The starting design was an antibody Fv modelled against a bacterial mycoredoxin, with both heavy and light chains at the interface.

Target sequence: MIKMYTTSWCPDCVAAKTALKKKGLEFEEIDIEQTEGAAEYVMSVNGGRRSVPTLVYQGDAVSLSNFSRAKLDAYLEKHGLQGA

Starting design: VH: EVQLQESGPSLVKPSQTLSLTCSVTGDSVSSHSRSWIRKFPGNKLEYMGYIFVGGSTIYHPSLKSRISITRDTSKNQYYLQLNSVTTEDTATYYCARSLGDYWGQGTSVTVSS VL: DIVLTQSPATLSVTPGDSVSLSCRASQSVYRFLHWYQQKSHESPRLLIKYASRLESGIPSRFSGSGSGTDFTLSINSVETEDFGMYFCQQDTQSPLTFGGGTKLEIK

Predicted complex (target, then binder):
Amino acid sequence: MIKMYTTSWCPDCVAAKTALKKKGLEFEEIDIEQTEGAAEYVMSVNGGRRSVPTLVYQGDAVSLSNFSRAKLDAYLEKHGLQGA
Amino acid sequence: EVQLQESGPSLVKPSQTLSLTCSVTGDSVSSHSRSWIRKFPGNKLEYMGYIFVGGSTIYHPSLKSRISITRDTSKNQYYLQLNSVTTEDTATYYCARSLGDYWGQGTSVTVSS
Amino acid sequence: DIVLTQSPATLSVTPGDSVSLSCRASQSVYRFLHWYQQKSHESPRLLIKYASRLESGIPSRFSGSGSGTDFTLSINSVETEDFGMYFCQQDTQSPLTFGGGTKLEIK
């Protein structure tokens, strides 16, 4: 299951969610403002940056801030994730 | 009921190592990230560094060569070690939960020859 | 490093006045801007998280607003216990930084 660390105000998060939904991929949303410790986790895996959206799959975290389809596609290809 | 308390020397000579302890009560030291923050004369606050729940650390770049933050779950404590201090390290030192939702009372440290 | 510039440096007011304290960031910190109060001989106390979220136990006369680079802490009808230092702080990236503070003092 893909985890997406997000905020409610984040345009890049909306874009990333939309792109995953269009690909038919399921994901868990974790709002870093609402879940205790989530923002610190995001900072710890992004070299001290609270970058959103951050995807995590099988322990591999990537920031998709300044979202582009190319960034998402590269991550999905790395993990062999394709829409059903 | 979460409480943090700093302990350690109030006076350290230049070139020595400053060692401080933060004693935690009311939660586990490993349940949250932990930070050390200092306040210089003149009211400037500085995050020195953090230890995250997973045990990794991030340090202020200006301190990276001489700082260490560690924790001991069995004693419910975490520690600051700052090597090779100078008078510029004179400050009040605080331990804090996460990045600042609970703070210790602070301990004043003077570096003086 | 992200520089937070607070203004004014000192604000002298009478209890009952309403005030606004400014914090400006050198680059966008989105909503990762937090406000602390520090009274004389006390530890900092978190007032507001994520620009506008009032922390539990903080009086409703405190409020925060802004996003990106420009932020405001407002105190509606200042009370005598409100005098002290106010700091903004960003945690978008390391090193995490504080503003230089605004001293709220009695006129």
């Amino acid at each position: 299951m893909i985890k997406m660390y997000t905020t409610s105000w984040c345009p890049d998060c909306v874009a990333a969610k939309t792109a995953l939904k269009k690909k038919g991929l399921e994901f868990e949303e974790i709002d870093i403002e609402q879940t205790e410790g989530a923002a610190e986790y995001v900072m710890s895996v992004n070299g001290g940056r609270r970058s959103v959206p951050t995807l995590v799959y099988q322990g591999d975290a990537v920031s998709l801030s300044n979202f582009s389809r190319a960034k998402l596609d590269a991550y999905l290809e790395k993990h062999g994730l394709q829409g059903a | 009921e979460v409480q943090l308390q700093e302990s350690g020397p109030s006076l350290v000579k230049p070139s020595q190592t400053l060692s401080l302890t933060c004693s935690v009560t009311g939660d586990s030291v490993s349940s949250h990230s932990r930070s050390w923050i200092r306040k210089f004369p003149g009211n400037k606050l500085e995050y020195m560094g953090y230890i995250f729940v997973g045990g990794s650390t991030i340090y202020h770049p200006s301190l990276k060569s001489r700082i260490s933050i560690t924790r001991d779950t069995s004693k419910n404590q975490y520690y600051l070690q700052l090597n090779s201090v100078t008078t510029e390290d004179t400050a009040t030192y605080y331990c804090a939960r996460s990045l600042g939702d609970y703070w210790g009372q602070g301990t004043s440290v003077t570096v003086s020859s | 490093d992200i520089v937070l510039t607070q203004s004014p440096a000192t604000l002298s007011v009478t209890p009952g006045d309403s005030v606004s304290l400014s914090c400006r960031a050198s680059q966008s910190v989105y909503r990762f801007l937090h406000w602390y109060q520090q009274k004389s001989h006390e530890s900092p106390r978190l007032l507001i998280k994520y620009a506008s979220r009032l922390e539990s136990g903080i009086p409703s006369r405190f409020s925060g607003s802004g996003s990106g680079t420009d932020f405001t802490l407002s105190i509606n009808s200042v009370e005598t216990e409100d005098f002290g230092m106010y700091f903004c702080q960003q945690d978008t990236q390391s090193p995490l930084t504080f503003g230089g503070g605004t001293k709220l003092e009695i006129k």

Numbering is sequential along each chain. The binding effects and structures described here are computed estimates and have not been confirmed by experiment.

The heavy chain covered the target's helical residues Glu40, Met43 and Ser44, while heavy His32 and Arg97 held the target's nearby Glu36. The light chain lay across the target's loops. Its CDR-L1 and CDR-L2 met the target's Trp9 and Glu33, and its CDR-L3 ran along the target's Gly48, Arg49 and Arg50. Each trial was made on the parent sequence, the best design up to that point.

The first trial was heavy Ser56→Arg, in CDR-H2, where serine grazed the target's Ser44. The binder bearing it was predicted to engage the target about as tightly as the parent sequence, which was retained. Arginine lay against Ser44 and hydrogen-bonded to its backbone, perhaps too exposed a contact to pay for ordering a long side chain.

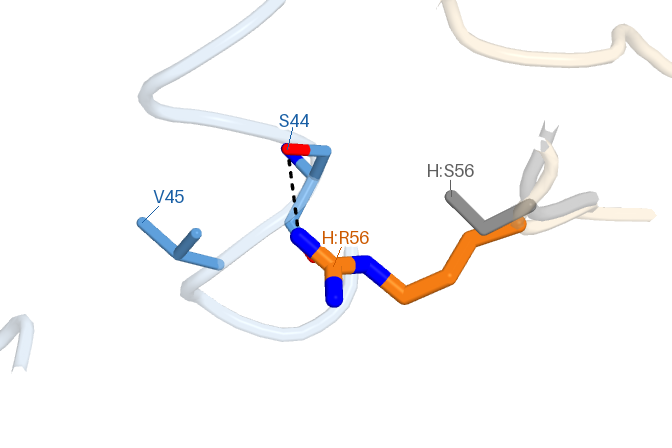
Heavy Ser56→Arg beside the target's Ser44 and Val45, with the old side chain in gray, the new in orange and target residues in blue. Only one of the repeated predictions is pictured each time, with dashes for its possible hydrogen bonds; the description keeps to bonds found in a majority of the models.

Heavy Ile58→Leu/light Gln93→Lys changed an isoleucine that skimmed the target's Met43, Gly47 and Gly48, and a glutamine that lay along and hydrogen-bonded to its Arg49. For predicted binding, the pair was detrimental and was dropped. The variant could not be placed reliably. Lysine beside Arg49 may have brought repulsion, although neither swap was tested alone.

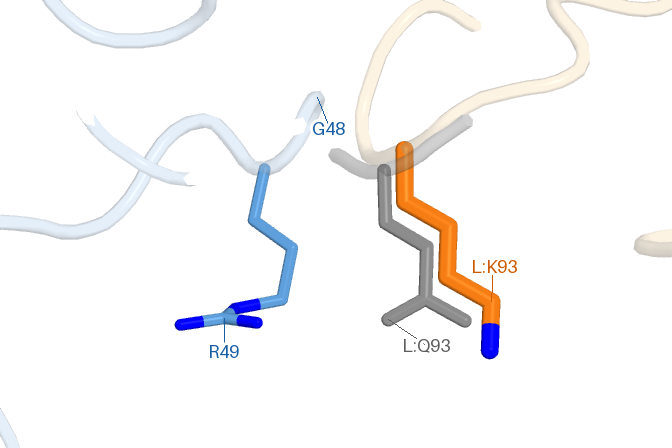
Light Gln93→Lys with the target's Gly48 and Arg49.

Light Asp91→Tyr replaced the CDR-L3 residue that held the target's Arg50 through a salt bridge, a backbone hydrogen bond and close packing. The variant was computed to bind far less strongly than the parent sequence and had no dependable binding mode. Losing the charge, adding a bulky ring, or both could account for this.

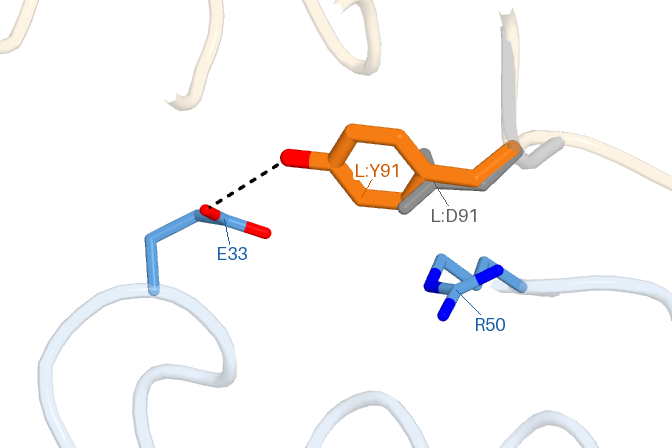
Light Asp91→Tyr with the target's Glu33 and Arg50.

Heavy Leu99→Phe altered a CDR-H3 residue resting against the target's Glu40 and Met43. The modelled interaction gained strength, and this variant became the parent sequence. Phenylalanine kept both partners, and heavy Ser98 gained a hydrogen bond to Glu40, while packing was lost between heavy Phe52 and Met43 and between light Asp91 and the target's Arg50. The ring probably covered methionine and the carbon stem of glutamate more fully than leucine had.

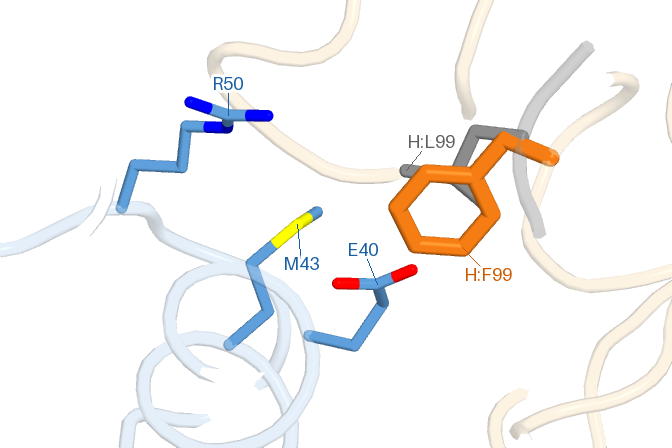
Heavy Leu99→Phe with the target's Glu40, Met43 and Arg50.

Light Gln93→Pro removed the glutamine that hydrogen-bonded to the target's Arg49. This binder was expected to engage far less tightly than the parent sequence, and its placement was uncertain. Proline cannot make that side-chain bond, and it may also have bent a stretch of CDR-L3 that paired with the target's backbone on either side.

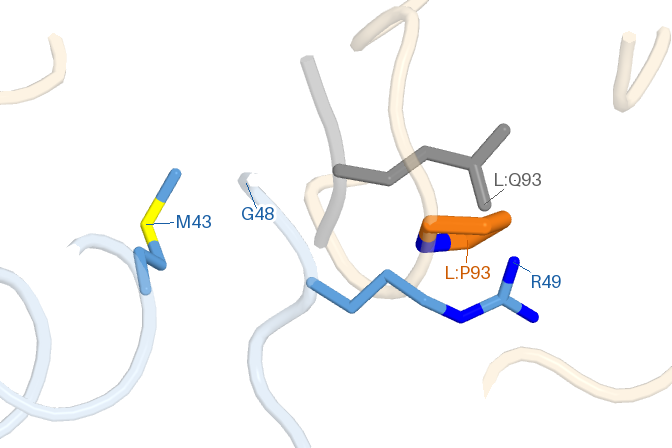
Light Gln93→Pro with the target's Met43, Gly48 and Arg49.

In light Tyr30→Phe/Ser94→Gln, the old tyrosine leaned on the target's Trp9, and the serine sat against its Gly48, joined by a hydrogen bond between backbones. The swaps were predicted to be detrimental and were not kept. Both new residues preserved those contacts, and light Tyr50 gained a hydrogen bond to the target's Arg50, so the contacts did not explain the decline.

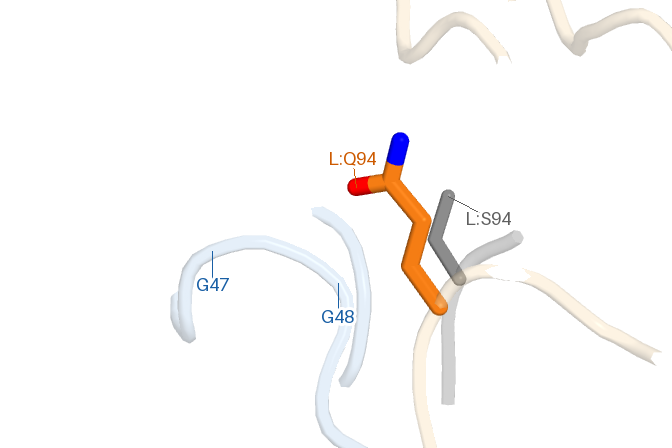
Light Ser94→Gln with the target's Gly47 and Gly48.

Heavy Ser33→Asp/light Arg31→Gln replaced a serine lying against the target's Glu40 and an arginine that, in this parent, only brushed its Trp9 and Glu33. Predicted binding was far weaker than for the parent sequence, and no trustworthy complex emerged. Both swaps made the binder more negative near target glutamates, a plausible cause that could not be assigned to either one.

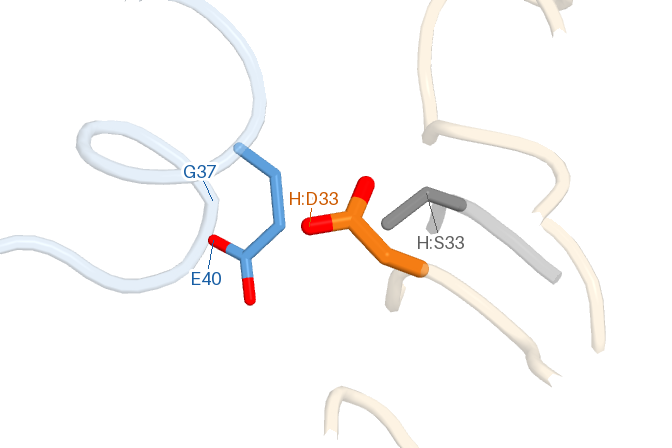
Heavy Ser33→Asp with the target's Gly37 and Glu40.

Light Thr92→Asn changed a residue whose backbone hydrogen-bonded to that of the target's Arg50. The computed interaction kept roughly the strength of the parent sequence, which stayed in place. The bond survived, as expected of one that needs no side chain. Added packing of heavy Phe52 and light Leu96 against the target's Met43, and of light Asp91 against Arg50, brought no clear benefit.

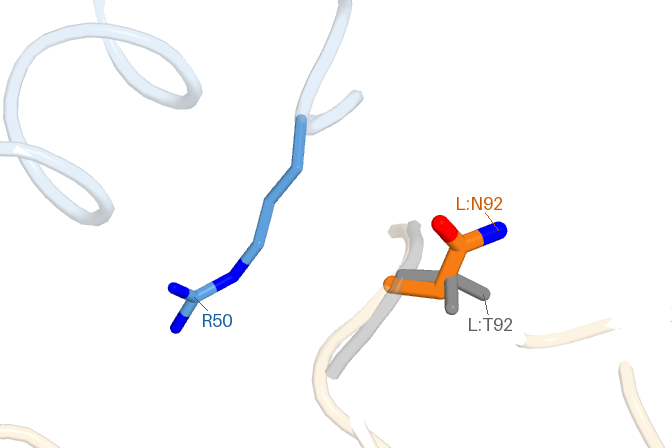
Light Thr92→Asn with the target's Arg50.

Heavy Phe99→Gln exchanged the ring covering the target's Glu40 and Met43 for a polar side chain. The binder was predicted to engage less tightly than the parent sequence, so phenylalanine stayed. Glutamine hardly reached Glu40 and left Met43, and heavy Ser98 lost its hydrogen bond. Heavy Phe52 and light Asp91 recovered their earlier packing, but this did not compensate. With leucine also trailing phenylalanine, the position appeared to favor a large nonpolar surface.

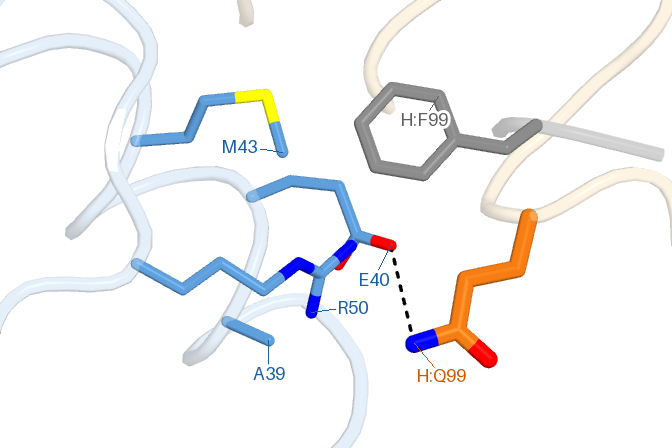
Heavy Phe99→Gln with the target's Ala39, Glu40, Met43 and Arg50.

Light Tyr50→Glu replaced the CDR-L2 ring that lay against the target's Glu33. For modelled binding, the swap was detrimental and was discarded. Glutamate still touched Glu33, but it brought like charges together, which probably outweighed a new contact between heavy Ile58 and the target's Gly47.

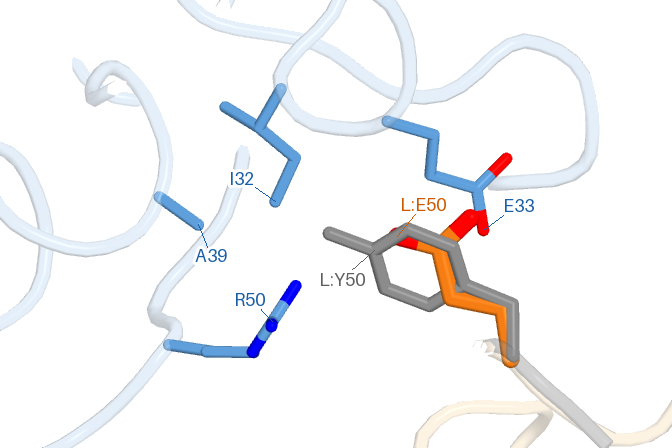
Light Tyr50→Glu with the target's Ile32, Glu33, Ala39 and Arg50.

Heavy Ile58→Val/light Tyr50→Phe trimmed both the isoleucine skimming the target's Met43, Gly47 and Gly48 and the tyrosine against its Glu33. The variant was computed to bind less strongly than the parent sequence and was set aside. Phenylalanine stayed against Glu33 and heavy Phe52 regained Met43, but valine made no lasting contact. The shorter side chain may have mattered, though the missing hydroxyl could not be excluded.

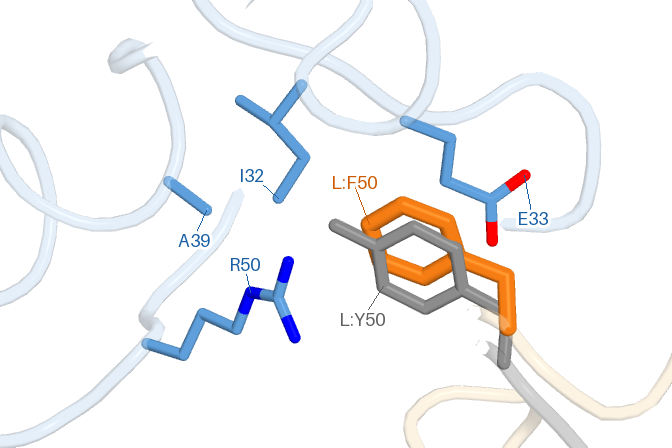
Light Tyr50→Phe with the target's Ile32, Glu33, Ala39 and Arg50.

Heavy Phe52→Tyr/Ser98→Pro changed a CDR-H2 ring resting on the target's Glu40 and Ser44, along with the serine hydrogen-bonded to Glu40. The predicted interaction lost a great deal of strength against the parent sequence, and its geometry was unresolved. Proline removed a hydrogen-bond donor and may have distorted CDR-H3 next to heavy Phe99, but the tyrosine could also have contributed.

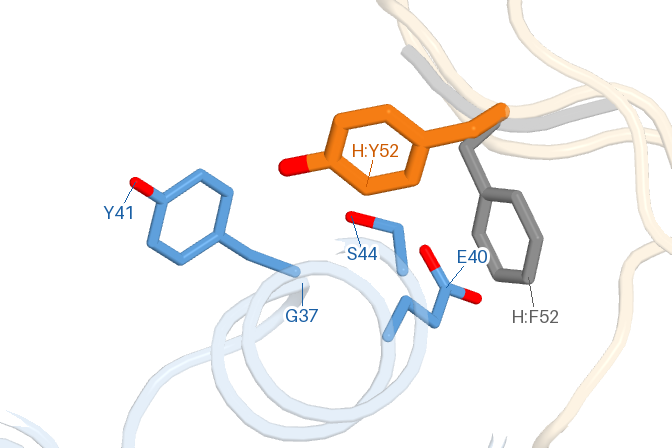
Heavy Phe52→Tyr with the target's Gly37, Glu40, Tyr41 and Ser44.

Heavy Ser98→Arg replaced that same serine, the hydrogen-bond partner of the target's Glu40. The binder was expected to engage about as tightly as the parent sequence, and serine was kept. Arginine lay against Glu40 and formed salt bridges with it and the target's Glu36, while heavy His32 lost its hydrogen bond to Glu36. That loss and the cost of shedding water from charged groups may have cancelled the gain.

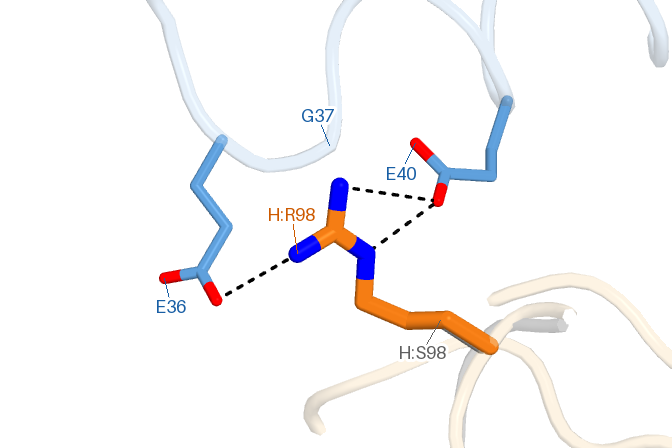
Heavy Ser98→Arg with the target's Glu36, Gly37 and Glu40.

Light Phe32→Ile/Tyr50→Phe altered the CDR-L1 ring nestled among the target's Trp9, Ile32, Glu33 and Arg50, together with the tyrosine against Glu33. The pair was strongly detrimental to predicted binding and was dropped. No reliable fit was found, possibly because a smaller, branched side chain could not span the site that the ring had filled.

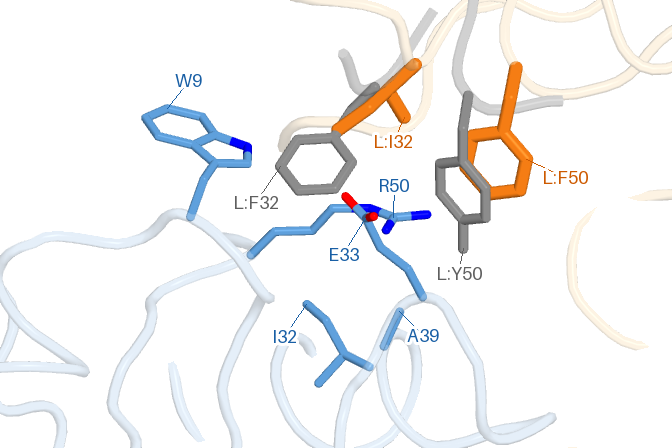
Light Phe32→Ile/Tyr50→Phe with the target's Trp9, Ile32, Glu33, Ala39 and Arg50.

Light Phe32→Trp/Tyr50→Phe changed the same two rings, which shared contact with the target's Glu33. The variant was predicted to bind far more strongly than the parent sequence and took its place, carrying both swaps forward. Tryptophan sat against the target's Trp9 and Arg50 and hydrogen-bonded to Glu33, while light Phe50 remained against Glu33. This variant differed from the preceding one only at light position 32, so tryptophan was clearly preferred to isoleucine, probably for its broad face and ring NH. Whether Phe50 helped remained unknown.

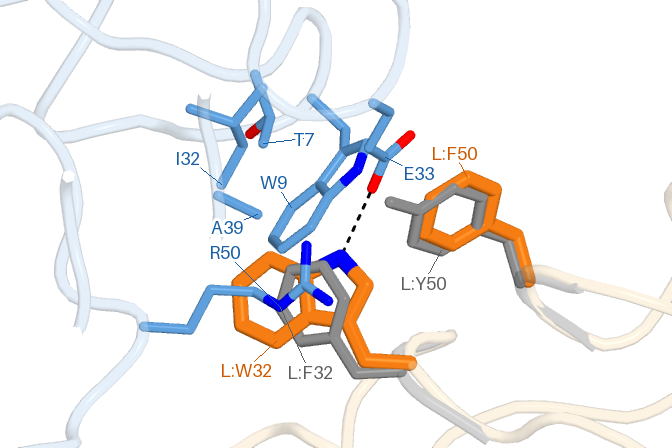
Light Phe32→Trp/Tyr50→Phe with the target's Thr7, Trp9, Ile32, Glu33, Ala39 and Arg50.

Heavy Phe52→Tyr/Asp101→Phe replaced the ring on the target's Glu40 and Ser44 and an aspartate close to its similarly charged Glu36. The modelled interaction lost strength against the parent sequence, and neither swap was kept. Tyrosine also reached the target's Tyr41, while the new phenylalanine found no stable partner. Heavy Ser98 shifted its hydrogen bond from Glu40 to Glu36, heavy Ser33 bonded to Glu40, and light Arg31 lost its salt bridge to the target's Glu33. This rearrangement may have cost more than removing the repulsion saved.

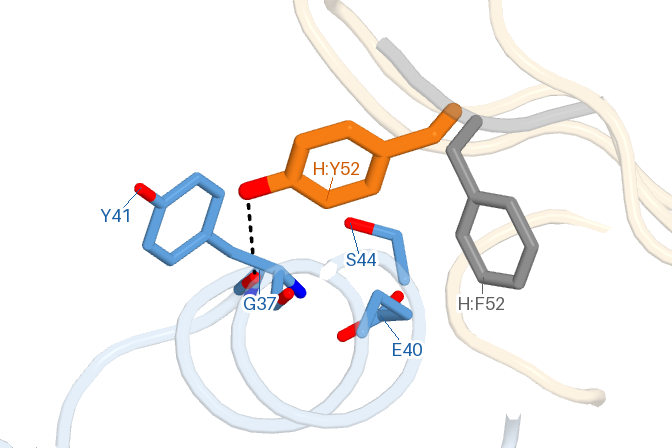
Heavy Phe52→Tyr with the target's Gly37, Glu40, Tyr41 and Ser44.

Light Asp91→Thr removed the charge paired with the target's Arg50. The binder was computed to engage far less tightly than the parent sequence, so aspartate stayed. Threonine kept the backbone hydrogen bond and made another to Arg50, but a neutral hydroxyl appeared to be a poor substitute for the salt bridge.

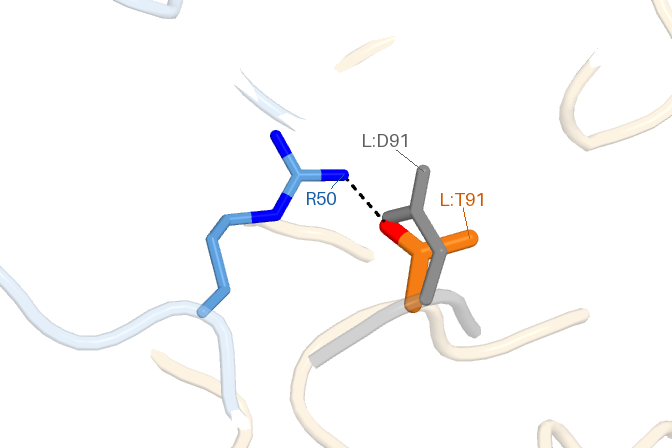
Light Asp91→Thr with the target's Arg50.

Light Asp91→Glu/Leu96→His lengthened the partner of the target's Arg50 and replaced a leucine in faint contact with its Met43. For predicted binding, the pair was strongly detrimental and was discarded. Glutamate kept the salt bridge and backbone bond, and both histidine and heavy Phe52 settled against Met43, so the contacts offered no clear cause. The longer acid may have been strained, or histidine may have been too polar for its surroundings.

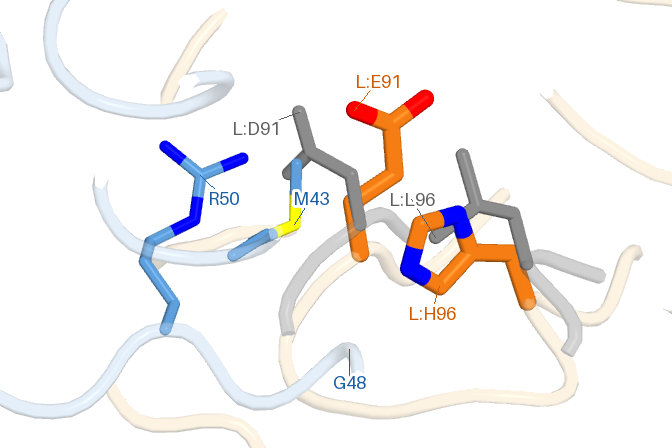
Light Asp91→Glu/Leu96→His with the target's Met43, Gly48 and Arg50.

The best design overall carried heavy Leu99→Phe and light Phe32→Trp/Tyr50→Phe. It had a confidently modelled interface and was predicted to bind far more strongly than the starting design.

Final design: VH: EVQLQESGPSLVKPSQTLSLTCSVTGDSVSSHSRSWIRKFPGNKLEYMGYIFVGGSTIYHPSLKSRISITRDTSKNQYYLQLNSVTTEDTATYYCARSFGDYWGQGTSVTVSS VL: DIVLTQSPATLSVTPGDSVSLSCRASQSVYRWLHWYQQKSHESPRLLIKFASRLESGIPSRFSGSGSGTDFTLSINSVETEDFGMYFCQQDTQSPLTFGGGTKLEIK

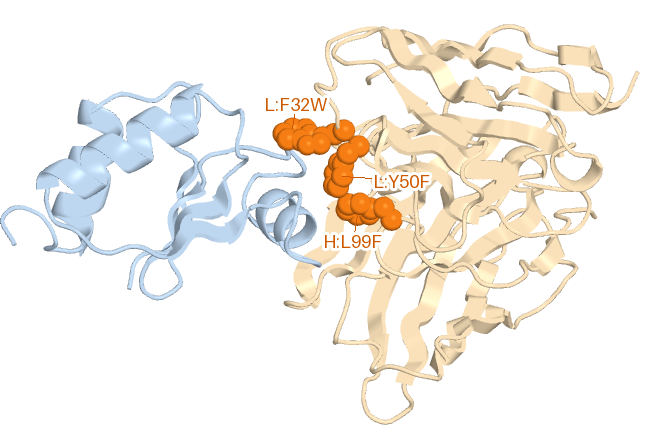
The whole final complex, with the target in pale blue, the binder in pale orange and side chains that differ from the start as orange spheres.

The predictions favored large aromatic side chains at two sites: phenylalanine at heavy 99 over the target's Glu40 and Met43, and tryptophan at light 32, tested alongside light Phe50, among the target's Trp9, Glu33 and Arg50. They also favored keeping light Asp91 opposite Arg50 and light Gln93 against the target's Arg49, since every variant that replaced either fell behind. Light 92 and 94 supplied backbone hydrogen bonds, and heavy His32 and Arg97 held the target's Glu36.

The predictions disfavored an acid at light 50 facing the target's Glu33, a polar glutamine at heavy 99 and proline at light 93. On the less certain evidence of paired swaps, they also argued against an acid at heavy 33, proline at heavy 98, tyrosine at heavy 52, lysine at light 93 and shrinking light 32. Arginines at heavy 56 or 98 added contacts without a predicted gain, so the better prospect on this target was aromatic coverage that left the light Asp91 salt bridge intact.